Fitting an antibody to a DUF4440 domain-containing protein

A surface rich in carboxylates poses a chemical problem: each acid that a binder covers loses some of its water and needs a partner in return. This site on a DUF4440 domain-containing protein from Xaviernesmea mixed such acids with arginines and small nonpolar patches, spread over helices, strands and loops. All structures and binding effects described here were predicted by computation, and none was measured in a laboratory.

Target sequence: MVALRAASAAPVQDLDHLRLLEERLHQPAIRANAEAVAALLAEDFVEIGSSGRVYQRDEIIAAMADEATMRPRAPVEAWDYQLRALAPGEAQLLYRTGERIDGALSKIRLRSSLWGWIDGRWQMRFHQGTPEACHGER

Starting antibody Fv: VH: QVQLQQSGPELVKPGASVKISCKASGYTFTRSIISWVKQRPGEGPEWIGRINLRTGWTSSTGKFKDKATLTADKSSNTAYIHLSSLTSEDSAVYFCARRNKDRGFAYWGQGTTLTVSS VL: DIQMTQSPASLSASVGEAVTITCRLSENVSSFLAWYQQKQGKSPQLLVYRGSNLLEGVPSRFSGSGSGTQFSLKINSLQPEDFGTYYCQHFLGAHYTFGGGTKLEIK

The predicted pose of the binder on its target:
Amino acid sequence: MVALRAASAAPVQDLDHLRLLEERLHQPAIRANAEAVAALLAEDFVEIGSSGRVYQRDEIIAAMADEATMRPRAPVEAWDYQLRALAPGEAQLLYRTGERIDGALSKIRLRSSLWGWIDGRWQMRFHQGTPEACHGER
Amino acid sequence: QVQLQQSGPELVKPGASVKISCKASGYTFTRSIISWVKQRPGEGPEWIGRINLRTGWTSSTGKFKDKATLTADKSSNTAYIHLSSLTSEDSAVYFCARRNKDRGFAYWGQGTTLTVSS
Amino acid sequence: DIQMTQSPASLSASVGEAVTITCRLSENVSSFLAWYQQKQGKSPQLLVYRGSNLLEGVPSRFSGSGSGTQFSLKINSLQPEDFGTYYCQHFLGAHYTFGGGTKLEIK
């Protein structure tokens, strides 16, 4: 008798779980830890930055680690999470981030992340942050 | 089992171009990144660049920007390196390699020997 | 690009001896460094990943250590099959770099 090993089935996409993973990448302590960041990113991870530059995985890991040598940023807040279940083992998170400075939110970004179920865990495959269209500008 | 099979040896004249292939099997090729590595006789390996096979995006060192072009054919699970304007400095073994996440290059092609001779 | 200095460039040792090869880097790579063995005419073969982890099937006489900017590969009780060339390599940032290599010859 030959038993075929069943492929690890992807869990149902869960907004709260994926949000927690996403928000680990917002924490300064996690971002400064190259190994922790690497664990959350798929090997084919790609990011499109606000400047229009494309970054591959190891560039992002290095850039996040370098932030520890830079001036502190204001704390980042994230809200309005929406989950789009794209396919088994594939999910998109849409959300907003902003920085609270003296009680006011600024630098609001619309965020899109793609998560894949890879090797028995969720890993981020894509991220893009886009400045919010606001204040009547075109 | 992951395997990378490269095209056979090439003997070419200076000024010519060559295209070396690397066919992957044993995993989903379109979600993988393939690197190319050059090794001249008696020297250490030199990383040329990488290609993301799903998106087609590449990254390479400045040294190889005008020498090497990385492409992929998703339908055949094959990566290619195109080397142009060949000189004797390009004579080397060329490897394709796949990284096992953060474990370094766990999977290597057998190498393709390129000889540029007048 | 991160500069890598591997030493020694060559090494002769007898079966049963212990040898140590070092790799120094110009920038911190955390634990993102691997060690390879290459036999003449063959592809490099991964031995150690993430600085200190042995790949399955690699003999326990091999050990890797270090982090950041300095790493070492040690071979305890050298065996005849251990001759060849050893390379370190990092996996952090936009471009990757190999060390210059250490040729290990068995007396």
């Amino acid at each position: 008798m030959v038993a075929l090993r069943a492929a690890s089935a992807a869990p149902v996409q869960d907004l709260d779980h994926l949000r927690l993973l996403e928000e680990r990448l917002h924490q300064p302590a996690i971002r400064a830890n190259a190994e922790a960041v690497a664990a959350l990113l798929a090997e084919d991870f790609v990011e499109i930055g606000s400047s229009g530059r494309v970054y591959q995985r190891d560039e992002i890991i290095a850039a996040m680690a370098d932030e520890a040598t830079m001036r502190p940023r204001a704390p980042v807040e994230a809200w309005d999470y929406q989950l789009r279940a794209l396919a088994p083992g594939e999910a998109q998170l849409l959300y907003r981030t902003g920085e609270r400075i003296d009680g006011a939110l600024s630098k609001i970004r619309l965020r899109s992340s793609l998560w894949g179920w890879i090797d028995g865990r969720w890993q981020m495959r894509f991220h893009q942050g886009t400045p919010e269209a606001c204040h009547g500008e075109r | 089992q992951v395997q990378l099979q490269q095209s056979g040896p090439e003997l070419v004249k200076p000024g010519a171009s060559v295209k070396i292939s690397c066919k992957a099997s044993g995993y989903t090729f379109t979600r993988s990144i393939i690197s190319w590595v050059k090794q001249r006789p008696g020297e250490g390996p030199e990383w040329i660049g990488r290609i993301n096979l799903r998106t087609g995006w590449t990254s390479s060192t400045g040294k190889f920007k005008d020498k090497a072009t990385l492409t992929a054919d998703k339908s055949s699970n094959t990566a290619y390196i195109h080397l142009s304007s060949l000189t004797s400095e390009d004579s080397a073994v060329y490897f394709c390699a796949r990284r096992n996440k953060d474990r370094g290059f766990a999977y290597w092609g057998q190498g393709t020997t390129l000889t540029v001779s007048s | 690009d991160i500069q890598m200095t591997q030493s020694p460039a060559s090494l002769s040792a007898s079966v049963g001896e212990a040898v140590t090869i070092t790799c120094r880097l110009s920038e911190n790579v955390s634990s993102f460094l691997a060690w390879y063995q290459q036999k003449q005419g063959k592809s490099p073969q991964l031995l150690v990943y993430r600085g200190s982890n042995l790949l399955e099937g690699v003999p326990s006489r091999f050990s890797g250590s270090g982090s950041g900017t300095q790493f070492s590969l040690k071979i305890n009780s050298l065996q005849p099959e251990d001759f060849g060339t050893y390379y370190c390599q990092h996996f952090l940032g936009a471009h990757y770099t190999f060390g210059g290599g250490t040729k290990l010859e068995i007396k």

Residues were numbered sequentially along each chain, not by an antibody convention. At the start, the light chain lay against the target's helices, around E35, D58 and A62, while the heavy chain reached target E43 and D44 in a loop, V46 and V54 on the strands, and helical R57 and D58. Each variant was made from, and compared with, the best design so far, called the template.

With D to I at heavy-chain position 102 and Y to K at light-chain position 96, the binder was predicted to hold the target far less firmly. Heavy-chain D102 had formed a salt bridge with target R57, and light-chain Y96 had hydrogen-bonded to and rested against target D58. The variant could not be placed reliably and was dropped. Losing either pairing might have been responsible.

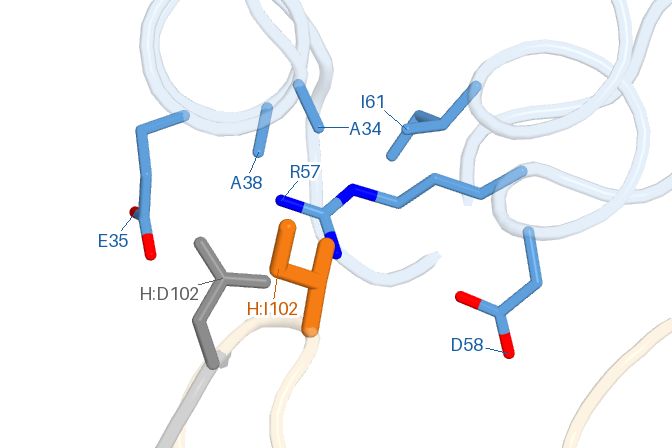
D to I at heavy-chain position 102, with the old side chain gray, the new one orange, and target residues including R57 and D58 blue. Dashes in these pictures mark polar contacts in a single prediction; the text counts only contacts that most of the models share.

R to S at heavy-chain position 54, with G to L at light-chain position 93, made for a far worse predicted binder. The arginine had paired with target D44, and the glycine backbone had hydrogen-bonded to that of target D58. No dependable complex emerged, and the template stood. Leucine may have crowded the close backbone approach, although its effect was not isolated.

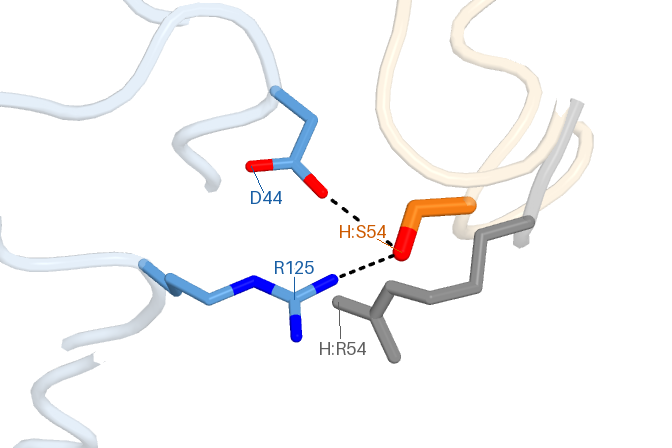
R to S at heavy-chain position 54, beside target D44 and R125.

W to L at heavy-chain position 57 and N to R at heavy-chain position 100 gave a binder expected to be tighter, which became the template. In CDR-H2, tryptophan had covered target V46 and V54, whereas leucine met V46 and Q56. Position 100 made no lasting contact either way, but heavy-chain K101 no longer sat near target R121. Better strand packing or reduced repulsion could have explained the gain.

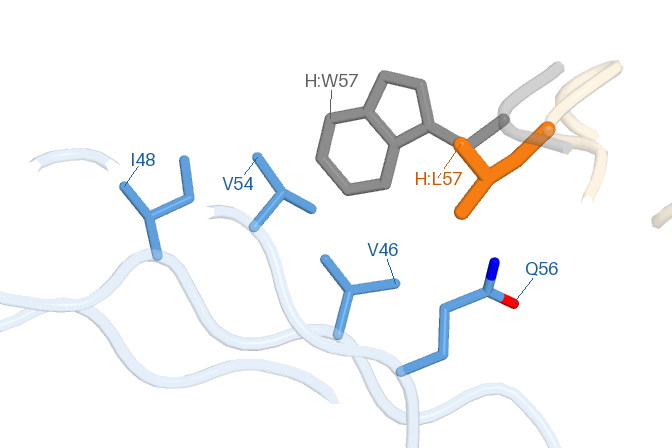
W to L at heavy-chain position 57, with target V46, I48, V54 and Q56.

The variant with R to K at heavy-chain position 99 and S to R at light-chain position 31 showed essentially unchanged predicted binding. Heavy-chain R99 had bridged to target D58 while lying near target R57; in a shifted binding orientation, lysine paired with target E59 instead. Light-chain position 31 lost its hydrogen bond to target E35. Gains and losses may have cancelled, and the template was retained.

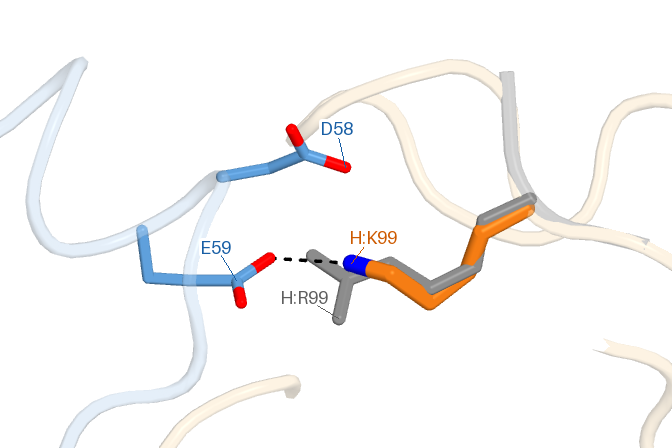
R to K at heavy-chain position 99, near target D58 and E59, with the old binder laid onto the new pose.

In CDR-H3, K to G at heavy-chain position 101 left computed binding about as it was. A salt bridge to target D119 disappeared, and glycine only grazed target E43. The bridge apparently contributed little, as often happens when water competes for both charges. The mutation was not kept.

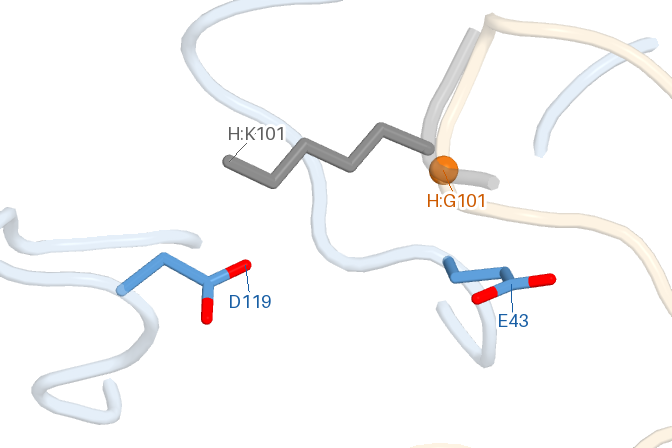
K to G at heavy-chain position 101, with target E43 and D119.

According to the prediction, T to V at heavy-chain position 55 made the binder better at holding the target, and it entered the template. This CDR-H2 threonine had no persistent contact, while valine brushed target V46; heavy-chain I33 also lost packing against target E43. Exchanging a hydroxyl for a methyl may have suited the nonpolar strand patch, though so light a contact hardly explained the gain.

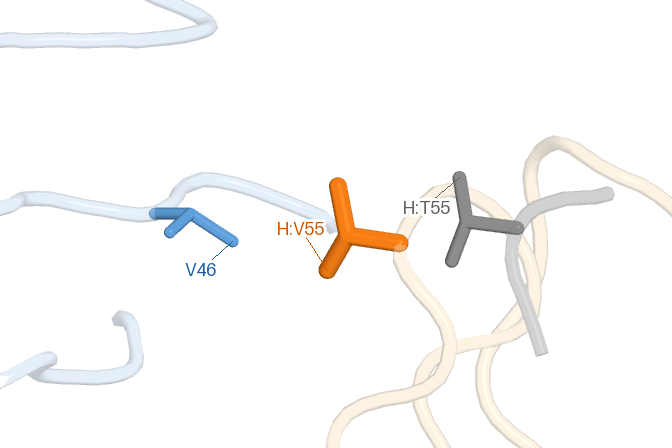
T to V at heavy-chain position 55, beside target V46.

With R to V at heavy-chain position 54 and G to R at light-chain position 93, the modelled binder held the target far less firmly. Heavy-chain R54 had lain near the like charge of target R125, and light-chain G93 had bonded backbone to backbone with target D58. The variant found no convincing placement and was discarded. The same two positions had again changed together, so their effects remained entangled.

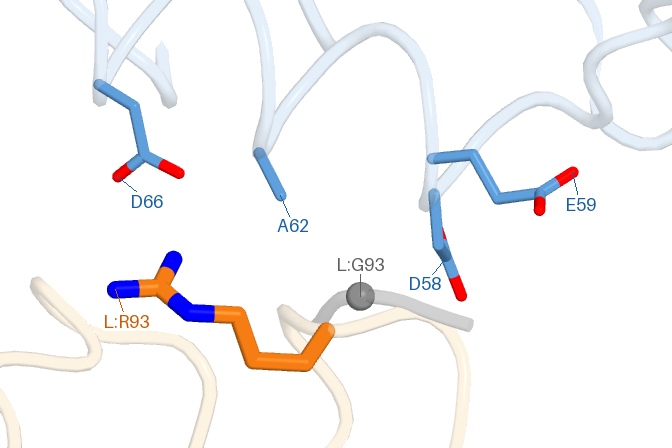
G to R at light-chain position 93, with target D58, E59, A62 and D66.

R to K at heavy-chain position 98 made for a practically unchanged binder in the prediction. Both side chains only skimmed target E43, and the positive charge was conserved, which probably left little to alter. The template kept arginine.

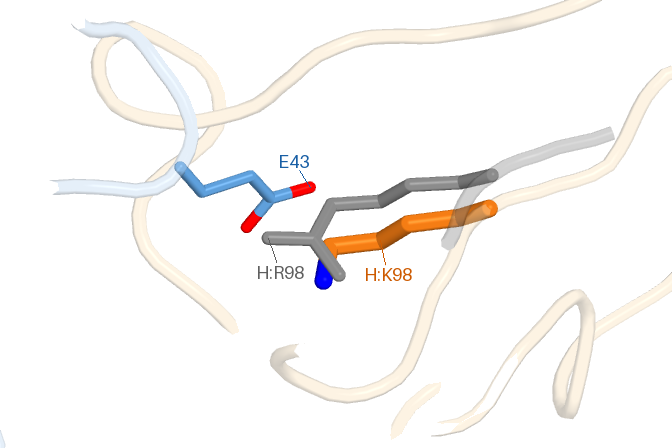
R to K at heavy-chain position 98, beside target E43.

L to Y at heavy-chain position 57 and R to N at heavy-chain position 99 yielded a binder expected to be looser. Tyrosine preserved leucine's contacts with target V46 and V54 but not Q56. Asparagine gave up the salt bridge to target D58 and scarcely reached target E43. These losses seemingly outweighed new packing of heavy-chain R31 and R54 against target R125, and neither mutation was kept.

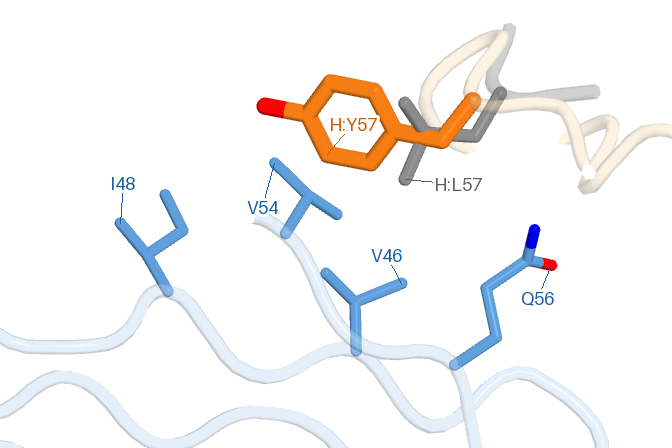
L to Y at heavy-chain position 57, with target V46, I48, V54 and Q56.

The variant with I to V at heavy-chain position 33 showed better predicted binding and became the template. Isoleucine in CDR-H1 had leaned on target D44; valine settled against target E43 and made a backbone hydrogen bond to it. Heavy-chain R31 gained a salt bridge with target E90 and packing against target R125, whose backbone now accepted a hydrogen bond from heavy-chain R54. Removing one carbon apparently let the neighboring loops seat more closely.

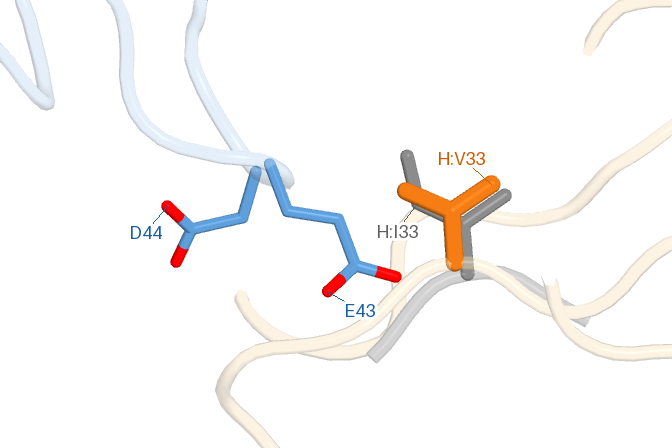
I to V at heavy-chain position 33, beside target E43 and D44.

N to H at heavy-chain position 52, with L to N at light-chain position 92, greatly weakened computed binding. Heavy-chain N52 had nestled against target D44 and hydrogen-bonded to its backbone, while light-chain L92 had covered target I61 and A62. No reliable arrangement was found, and the template stood. Histidine may have spoiled the hydrogen bond, or a polar amide may have suited the nonpolar helix patch poorly.

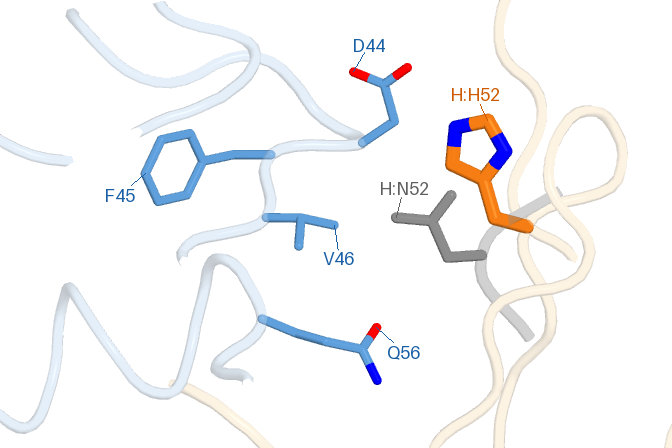
N to H at heavy-chain position 52, laid onto the earlier pose, with target D44, F45, V46 and Q56.

According to the prediction, N to Y at heavy-chain position 52 and K to E at heavy-chain position 101 made the binder far worse at holding the target. Asparagine had bonded to the backbone of target D44, and lysine had rested on target D119. The variant's placement was too uncertain to interpret, and it was set aside. A bulky ring near D44 or an acid near D119 was a plausible cause.

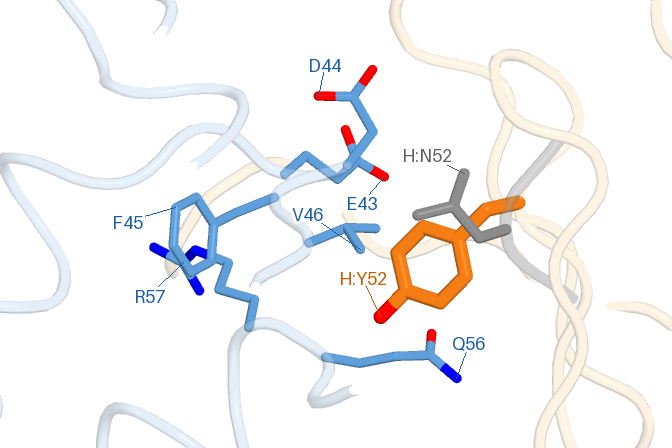
N to Y at heavy-chain position 52, laid onto the earlier pose, with target residues including E43, D44 and V46.

With V to I at heavy-chain position 33 and L to W at heavy-chain position 57, the binder was predicted to hold the target far less firmly. Both mutations restored starting residues. Isoleucine returned to target D44, abandoning the hydrogen bond to target E43, while tryptophan added target I48 to the V46 and V54 contacts. Wider coverage evidently did not compensate, and the template kept the smaller pair.

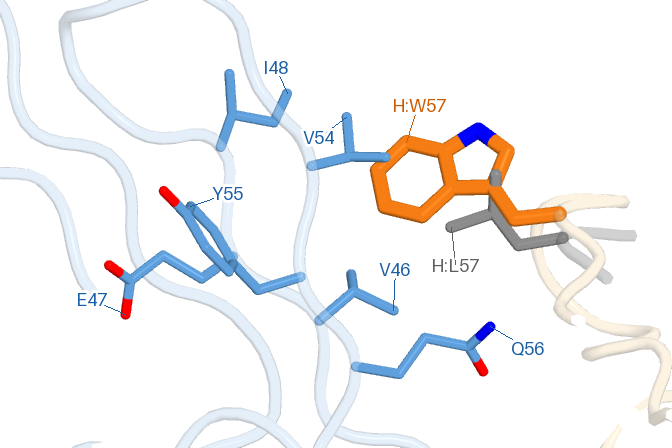
L to W at heavy-chain position 57, with target residues including V46, I48 and V54.

K to G at heavy-chain position 101, now in the newer template, made for a binder predicted to be much the same. Lysine's packing against target D119 gave way to a glancing contact with target E43, again suggesting a dispensable side chain. The template did not change.

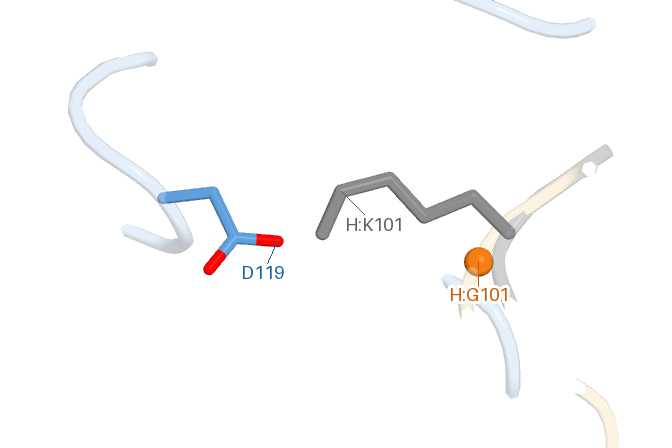
K to G at heavy-chain position 101, beside target D119.

K to Q at heavy-chain position 101 and L to Y at light-chain position 92 produced a binder expected to be tighter, and both were carried forward. Glutamine replaced packing against target D119 with hydrogen bonds to target R121 and Q123. In CDR-L3, tyrosine lay on target A62, where leucine had touched both I61 and A62. Either a neutral amide beside arginine or a flat ring on the helix could have helped.

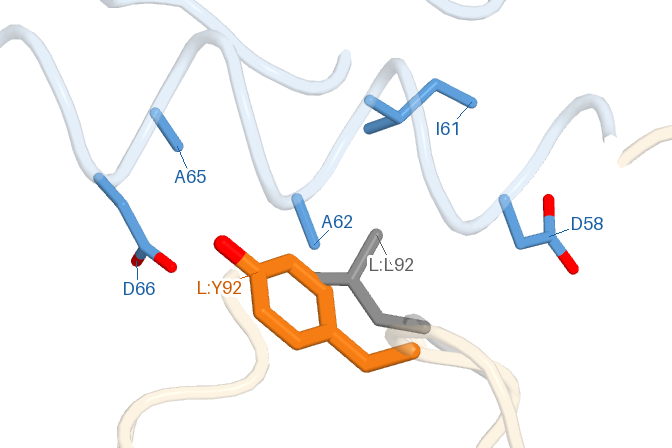
L to Y at light-chain position 92, with target residues including I61, A62 and A65.

The variant with L to A at heavy-chain position 53 and R to G at heavy-chain position 54 showed better computed binding and became the template. Arginine had formed a salt bridge with target D44 and hydrogen bonds to the backbones of target D44 and R125, but had sat near R125's positive charge. Glycine made no stable contact, nor did either residue at position 53, and heavy-chain N52 lost its packing against D44. Relief of repulsion or loop strain may have repaid these losses. Since R54 could be spared here, suspicion for the earlier paired failures shifted toward the replacement of light-chain G93.

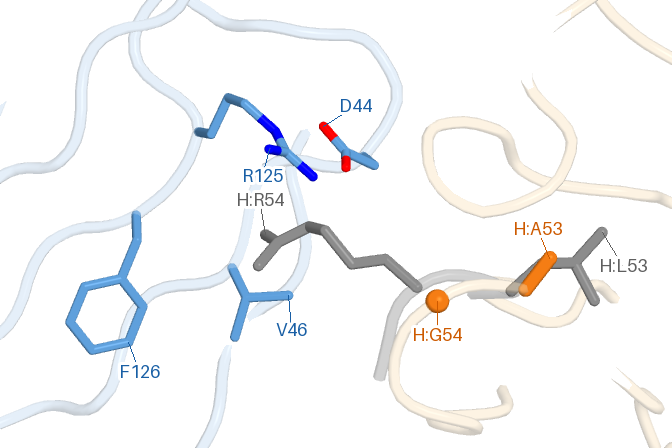
R to G at heavy-chain position 54 and L to A at 53, with target D44, V46, R125 and F126.

S to N at heavy-chain position 32, with Q to G at heavy-chain position 101, left predicted binding about as it was, and neither was adopted. Both residues at position 32 lightly touched target E43 and D44. Glutamine's hydrogen bond, by now to target D119, gave way to faint contact with E43, while heavy-chain V33 and R98 lost their hydrogen bond and salt bridge to E43. The contacts did not explain why these losses cost so little.

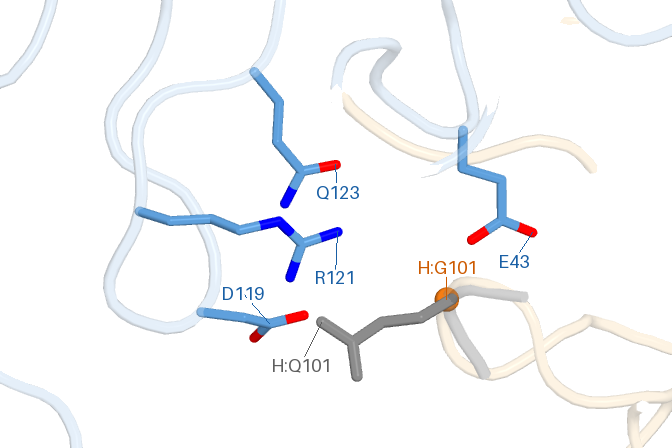
Q to G at heavy-chain position 101, with target E43, D119, R121 and Q123.

The best design carried heavy-chain V33, A53, G54, V55, L57, R100 and Q101 with light-chain Y92. It was predicted to bind far better than the starting antibody, through a confidently modelled interface.

Its sequence: VH: QVQLQQSGPELVKPGASVKISCKASGYTFTRSVISWVKQRPGEGPEWIGRINAGVGLTSSTGKFKDKATLTADKSSNTAYIHLSSLTSEDSAVYFCARRRQDRGFAYWGQGTTLTVSS VL: DIQMTQSPASLSASVGEAVTITCRLSENVSSFLAWYQQKQGKSPQLLVYRGSNLLEGVPSRFSGSGSGTQFSLKINSLQPEDFGTYYCQHFYGAHYTFGGGTKLEIK

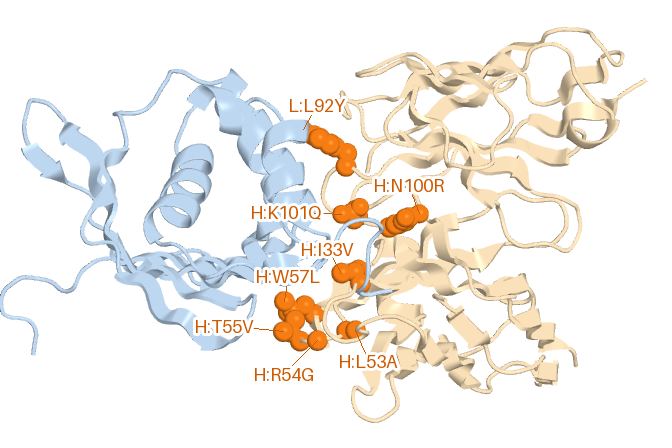
The whole final complex, with the target pale blue, the binder pale orange, and side chains that differ from the start as orange spheres.

The predictions favored complementary partners for the target's charges. Heavy-chain R31, R98 and R99 paired with target E90, E43 and D58, heavy-chain D102 with target R57, and light-chain R50 with target E35. Light-chain S31 and Y96 added hydrogen bonds to target E35 and D58, while aromatic light-chain F32 and Y92 covered the helices. Most of these contacts were never tested alone.

Around the target's acidic loop and strand valines, the predictions favored modest size in the heavy chain: valine at positions 33 and 55, each supported by a single mutation, and, on evidence from paired mutations, asparagine at 52, small residues at 53 and 54, and leucine at 57. Heavy-chain position 98 tolerated lysine, and 101 tolerated glycine. The disfavored changes, all seen in pairs, included rings at heavy-chain 52 or 57, large side chains at light-chain 93, a small polar residue at light-chain 92, and removal of the partners of target R57 and D58 without a new pairing in return.